Engineer: The target is an FkbM family methyltransferase from Bradyrhizobium: MARKVYVDLGANHGHTVRRFKAENPAFIIFAFEPTPSLADKLRRDFRAHDSNVHVMEYAAWITDGIVNFYFGTASDQSSTVLIGKKTSPNWSVNYELPYRAQSIDLDRWLRENTSEDDLIVLKMDIEGAEYKVLKRLLDTGMLKRISDLRVEWHWNRYPLEITEHEHNEIRSAVAAATKLTDWE

The starting design is a 66-residue minibinder: MFEDLSPADREFLRRLVESVRDYARENGDVERGVELAASIIDIQYPDPEDEGVAELAKAILEEELR

This is the structural model for those sequences.
Amino acid sequence: MARKVYVDLGANHGHTVRRFKAENPAFIIFAFEPTPSLADKLRRDFRAHDSNVHVMEYAAWITDGIVNFYFGTASDQSSTVLIGKKTSPNWSVNYELPYRAQSIDLDRWLRENTSEDDLIVLKMDIEGAEYKVLKRLLDTGMLKRISDLRVEWHWNRYPLEITEHEHNEIRSAVAAATKLTDWE
Amino acid sequence: MFEDLSPADREFLRRLVESVRDYARENGDVERGVELAASIIDIQYPDPEDEGVAELAKAILEEELR
């Protein structure tokens, strides 16, 4: 039987997951959050046996393995797998102390855990990682399986890693391959 | 002290302690590493209901890296 599936990459404290669940009670939800403590908090908030919310303790990436995960500071609470976030005296990422997070090849996970008959909504808020992840999904053809893709784009925050040209190329290819919404 | 944390909080802290040990080995400054890790704990446990867990995690961090 075809399912309605929501995949939330970068679930963090679960605000978007909670809103989506309230508006779409028939969806099965997979929330990706790479830190054990936040993943556990998400599990407690949703009590997996009482809801269709499944918490994946992984950074969505292009390979299975271990990645360096960098936390923001008190003035910038974003977290990333990328180096080179644009900073100012009031904004920074703690690149001095990496956290070793588990990563998962999102393409492999989608291939193994969803089917072509599923209605899949995928939301990406993964602080610059979206470019490599989306490139892989384009290359494998997996975007054809995604019914509705919602991306918060971060190219302008990582000028050493992502050029505007690269952003425009990836975004255009993604928009041609699936229904794309620029998320803020 | 570790047993007072949930399994998930223990695992998060264990990995964080490992990162501080690597930092101290490379930079010779365990105190700076502990300060960096403490700020990460505050970001990871931002809610008032988490204050007890955050303070316990910081105490364990300091003890493990003494």

Where does it sit?

Analyst: Its first two helices cover the target's Pro36, Ser37, Phe71, Leu97 and Tyr99, with salt bridges to target Lys41, Glu57 and Glu96 around them. All structures and outcomes here are computed predictions, not measurements.

Engineer: Each trial alters the binder and is compared with the baseline, the best design so far. What does Ala8Gly do?

Analyst: It ranks far higher and becomes the baseline. Ala8, in helix 1, rests against target Asp40, whereas glycine hydrogen-bonds through its backbone to Asp40 and the backbone of target Ser37. Losing the methyl probably lets the helix approach more closely.

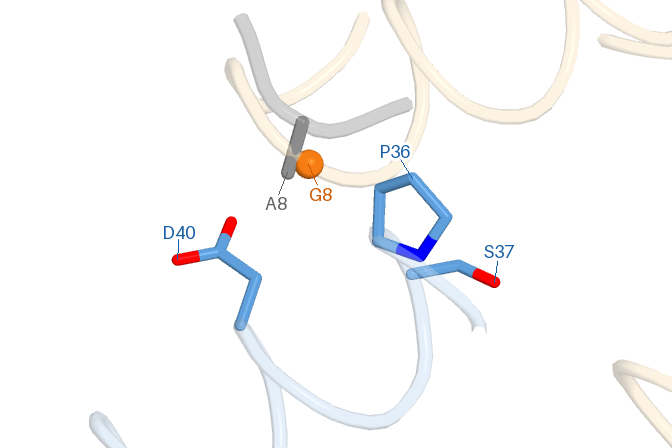
Ala8Gly by target Pro36, Ser37 and Asp40, with old side chains gray, new ones orange and target residues blue. In every panel, a dashed line is a polar contact in that particular model; the text goes by what most predictions agree on, which may be fewer bonds.

Engineer: What about Gly8Glu, Arg32Asp and Gln44Met?

Analyst: They rank far lower, with no reliable placement. Glutamate may crowd the close approach, aspartate replaces a salt bridge to target Glu96 with a like charge, and methionine cannot reproduce Gln44's hydrogen bonds to target Thr35 and Ser37. Any could contribute.

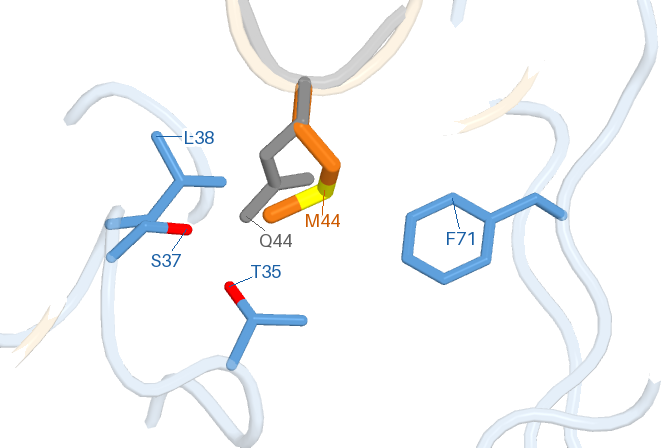
Gln44Met, overlaid on the earlier pose, by target Thr35, Ser37, Leu38 and Phe71.

Engineer: And Tyr23Trp with Ala37Leu?

Analyst: The pair ranks far lower, and its docking is uncertain. In the baseline, Tyr23 lies against target Glu96 and Leu97, which binder Ala37 just grazes. Enlarging both may overfill the space around Leu97.

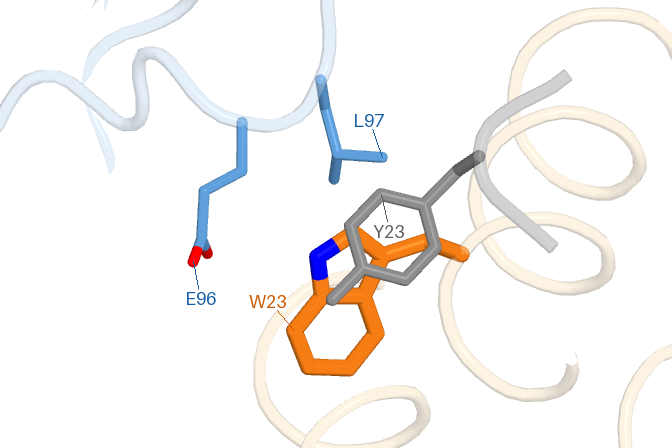
Tyr23Trp by target Glu96 and Leu97.

Engineer: How do Ile43Ser, Gln44Val and Tyr45Leu fare?

Analyst: The ranking is about level, so the baseline stays. At the end of helix 2, Ser43 trades packing for a hydrogen bond to target Gly72's backbone, and Val44 exchanges glutamine's hydrogen bonds for contact with target Phe71. Leu45 scarcely reaches target Ser37. Gains and losses may cancel.

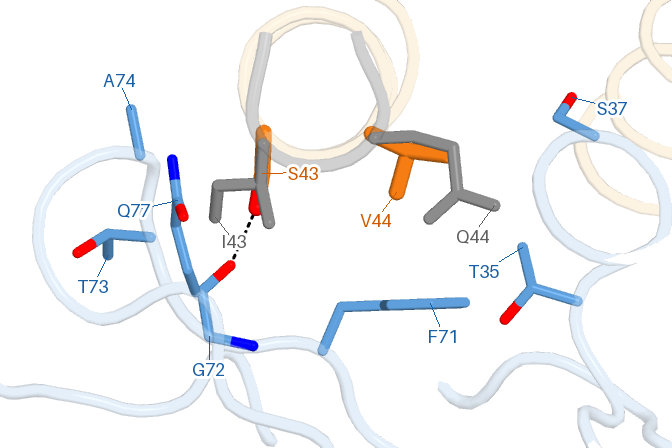
Gln44Val and Ile43Ser by target Thr35, Ser37, Phe71 and Gly72.

Engineer: What follows from Leu16Ile, Arg32His and Gln44Tyr?

Analyst: A far lower ranking. Ile16 loses leucine's light contact, and the shorter His32 gives up the salt bridge to target Glu96. Tyr44 reaches target Phe71 without glutamine's hydrogen bonds. Gly8's bonds vanish too, suggesting a shifted helix 1.

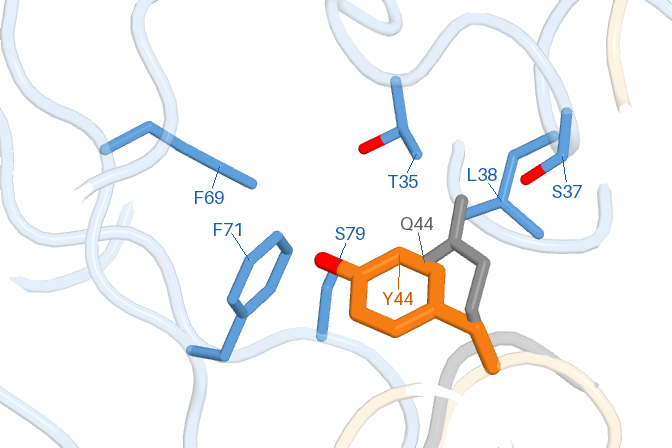
Gln44Tyr by target Thr35, Ser37, Leu38 and Phe71.

Engineer: Take Leu36Asn, Ala37Val and Gln44Phe, all in helix 2.

Analyst: This variant ranks far lower and finds no dependable pose. Polar asparagine replaces a leucine lying on target Glu96 and Leu97, valine adds bulk nearby, and phenylalanine lacks Gln44's polar tip. Their effects cannot be separated.

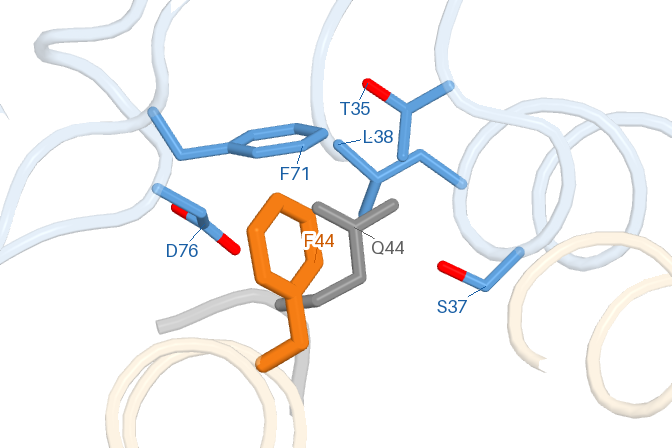
Gln44Phe by target Thr35, Ser37, Leu38 and Phe71.

Engineer: What of Phe12Leu with Arg15Glu?

Analyst: Together they rank far lower, leaving the binding mode unresolved. Phe12's ring spans target Thr35, Pro36, Ser37, Phe71 and Tyr99, which leucine probably cannot match. Glu15 would put a negative charge where arginine pairs with target Glu57.

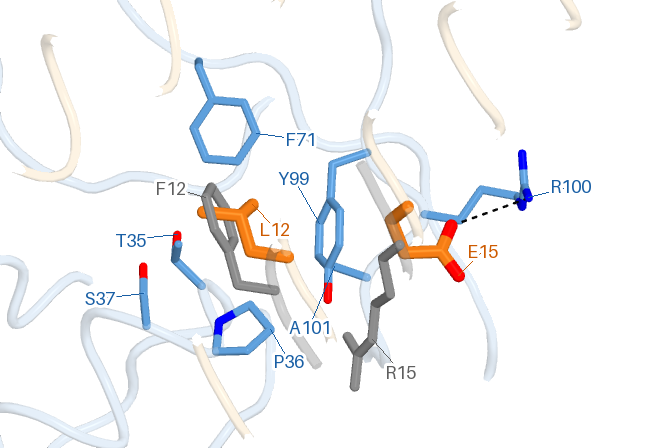
Phe12Leu and Arg15Glu by target Pro36, Ser37, Phe71 and Tyr99.

Engineer: And Gly8Ala with Ser19Phe?

Analyst: These rank far lower, without a trustworthy pose. Alanine restores the methyl whose removal helps. Phenylalanine removes Ser19's hydrogen bond to target Pro98's backbone and may crowd target Leu97.

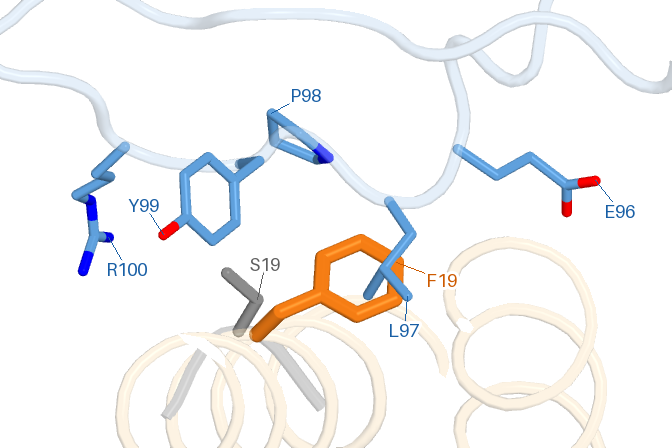
Ser19Phe, overlaid on the earlier pose, by target Leu97, Pro98 and Tyr99.

Engineer: How does Ile40Tyr do alone?

Analyst: It ranks far lower. Ile40, in helix 2, touches target Phe71. Tyrosine keeps that contact and hydrogen-bonds to the backbone of target Asn94 and Leu97, while binder Phe12 loses target Thr35. These contacts do not explain so large a drop.

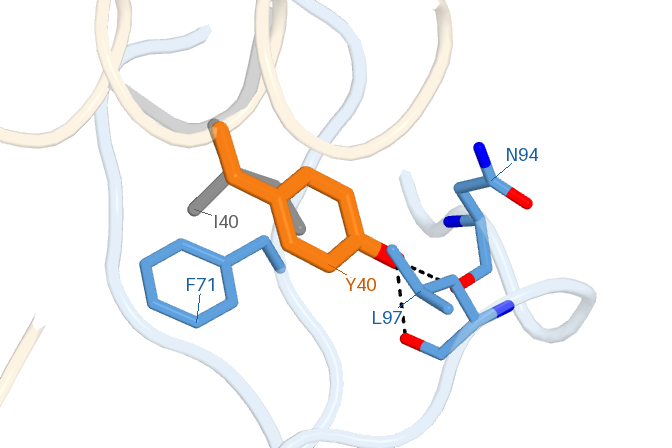
Ile40Tyr by target Phe71, Asn94 and Leu97.

Engineer: What if Phe12Leu accompanies Ile40Tyr?

Analyst: That also ranks far lower. Leu12 keeps only target Ser37 and Tyr99, Tyr40 meets just Phe71, and binder Gln44 loses its hydrogen bonds. Since Ile40Tyr alone costs heavily, leucine's share is unclear.

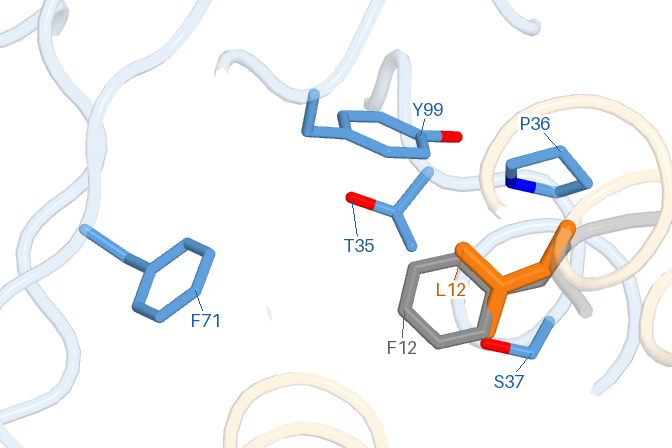
Phe12Leu by target Thr35, Pro36, Ser37, Phe71 and Tyr99.

Engineer: How about Ile43Val, Tyr45His and Glu62Arg?

Analyst: The trio ranks lower. Val43 shifts from target Gly72 and Thr73 to the stretch from Thr73 to Asp76, His45 leaves target Ser37, and position 62 has no stable contact either way. Lost hydrogen bonds from Gly8 to Ser37 and Gln44 to target Thr35 may matter.

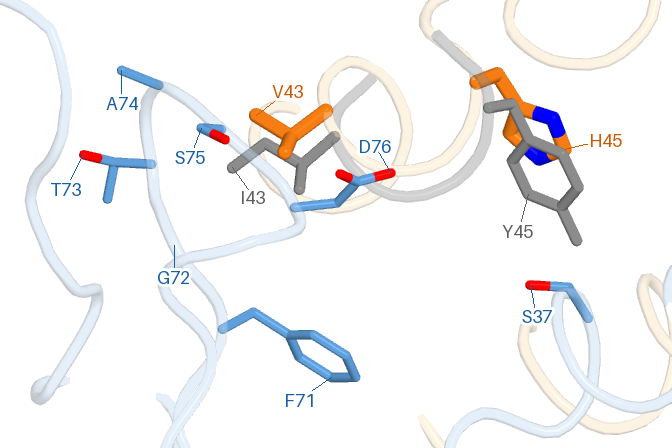
Ile43Val and Tyr45His by target Ser37 and the Phe71 to Asp76 stretch.

Engineer: What does Asp9Ser do?

Analyst: It ranks lower. Asp9 only brushes target Ser37, while Ser9 hydrogen-bonds through its backbone to target Asp40. However, Gly8 loses its bond to Ser37 and binder Glu11 leaves target Pro36, so helix 1 seems less well seated.

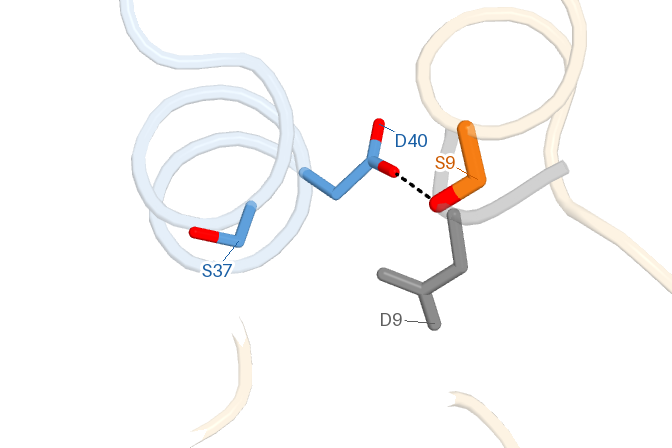
Asp9Ser by target Ser37 and Asp40.

Engineer: And Ile40Tyr with Tyr45Phe?

Analyst: The result ranks far lower. Tyr40 adds a bond to target Leu97's backbone, but Phe45 hardly touches target Ser37, and Gln44 loses its bond to target Thr35. Ile40Tyr alone could account for the fall.

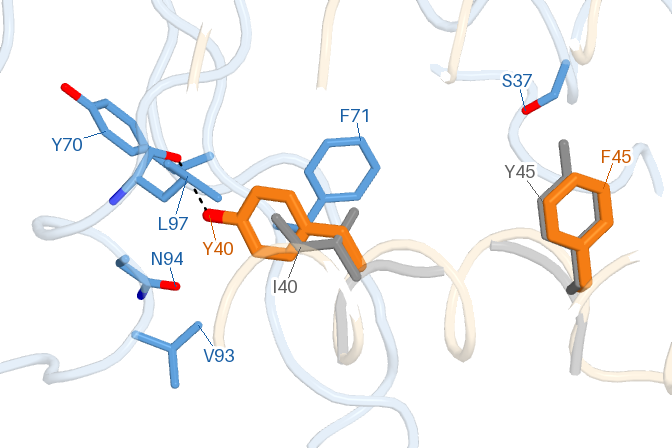
Ile40Tyr and Tyr45Phe by target Ser37, Phe71, Asn94 and Leu97.

Engineer: What happens with Leu36Thr?

Analyst: This substitution ranks far lower. Leucine covers target Glu96 and Leu97, whereas threonine reaches only Leu97. Shorter, more polar and less suited to a helix, it probably seals this edge poorly.

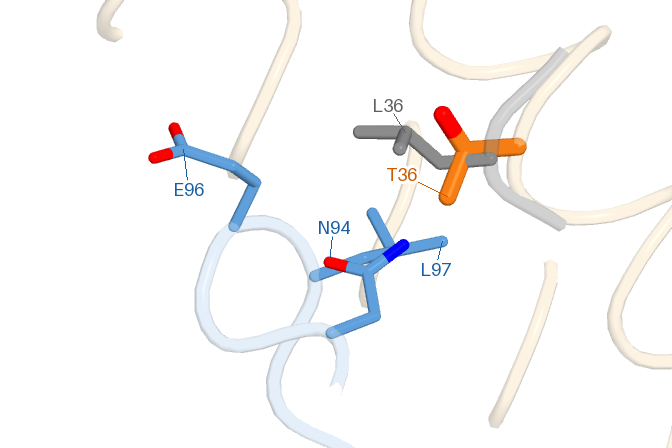
Leu36Thr by target Asn94, Glu96 and Leu97.

Engineer: Consider Gly8Asn, Leu16Glu and Asp22Ala.

Analyst: They rank far lower, and no convincing pose emerges. Asparagine may obstruct the backbone approach, Glu16 brings charge beside target Leu97 and Tyr99, and Ala22 removes a salt bridge to target Arg100. None is isolated.

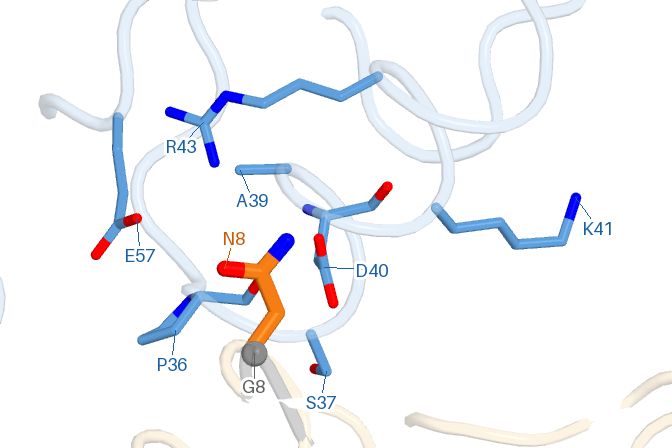
Gly8Asn, overlaid on the earlier pose, by target Pro36, Ser37 and Asp40.

Engineer: What about Ser6Arg and Pro46Ser, both in loops?

Analyst: The pair ranks higher and joins Gly8 in the baseline. Arg6 trades serine's hydrogen bond to target Asp40 for contact with target Arg44, despite their like charges. Ser46 touches target His13 less than proline does. Neither obviously explains the gain, but binder Asp47 and Glu49 gain salt bridges to target Lys41, perhaps through a more flexible loop.

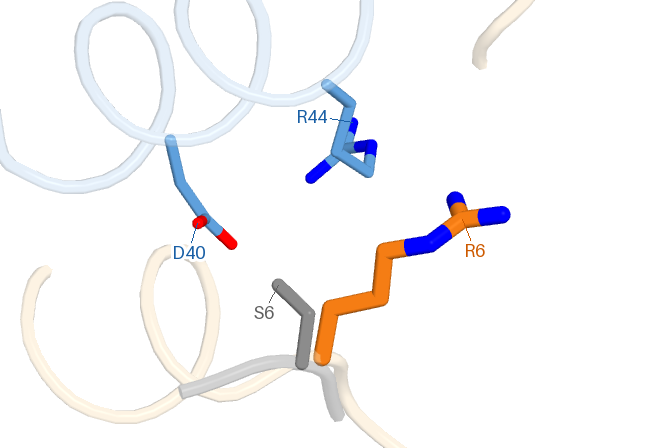
Ser6Arg by target Asp40 and Arg44.

Engineer: And Ile40Thr, Tyr45His and Glu49Arg?

Analyst: That set ranks lower. Thr40 still meets target Phe71, but His45 only skims target Ser37. Arg49, in helix 3, swaps a salt bridge with target Lys41 for one with target Asp45, and sits near the positive target Arg44. Binder Phe12 also loses Ser37, so the cause is unsettled.

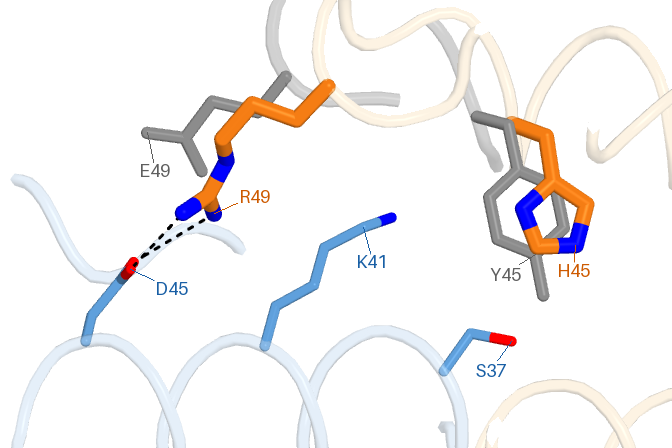
Glu49Arg and Tyr45His by target Ser37, Lys41 and Asp45.

Engineer: How do Ile40Tyr, Ile43Ser and Gln44Val do together?

Analyst: They rank higher and become the baseline. Tyr40 extends from target Phe71 to Tyr70, Asn94 and Leu97, hydrogen-bonding to the backbone of the latter two. Ser43 trades packing for a bond to target Gly72's backbone. Val44 gives up glutamine's hydrogen bonds, lies against target Thr35, Leu38 and Phe71, and bonds to target His13 through its backbone.

Every earlier Tyr40 variant retains Ile43 and Gln44, so smaller neighbors may let the ring settle. That is an inference, since Arg6 and Ser46 are now present too.

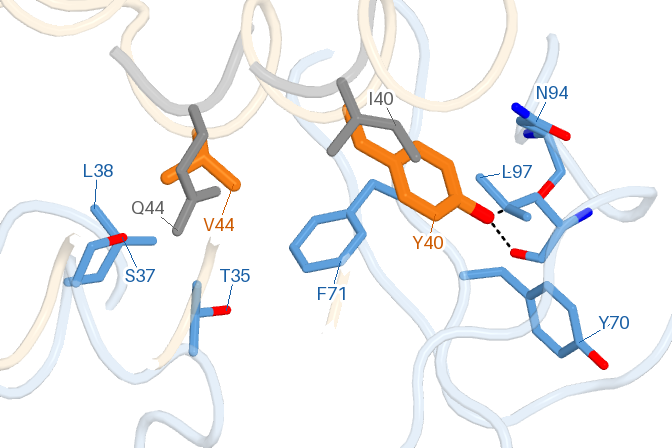
Gln44Val and Ile40Tyr by target Thr35, Leu38, Phe71, Asn94 and Leu97.

Engineer: Which design is best overall?

Analyst: This one, carrying Ser6Arg, Ala8Gly, Ile40Tyr, Ile43Ser, Gln44Val and Pro46Ser. It ranks far higher than the start, with a confidently predicted interface: MFEDLRPGDREFLRRLVESVRDYARENGDVERGVELAASYIDSVYSDPEDEGVAELAKAILEEELR

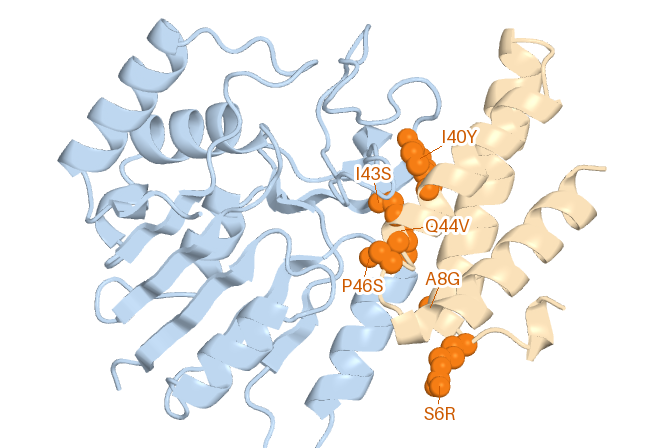
The final complex, with the target pale blue, the binder pale orange and changed side chains as orange spheres.

Engineer: So what does this target want from a binder?

Analyst: The predictions favor glycine at binder position 8, bringing backbone against target Ser37 and Asp40, and keeping Asp9 beside it. They favor Leu36 over target Glu96 and Leu97, and tyrosine at 40 when accompanied by small Ser43 and Val44.

With less isolated evidence, they support aromatic Phe12 between target Pro36, Phe71 and Tyr99, small polar Ser19 by target Pro98, Tyr23 by Leu97 and Tyr45 on Ser37. Charges complete the rim: Arg32 faces target Glu96, and acidic residues at 47, 49 and 50 face target Lys41.

They argue against any side chain at 8, shorter polar residues at 36, and tyrosine at 40 without its accompanying substitutions. Extra bulk at 19, 23 or 37 and charge reversals at 15, 32 or 49 also look unfavorable, though these appear only in combinations.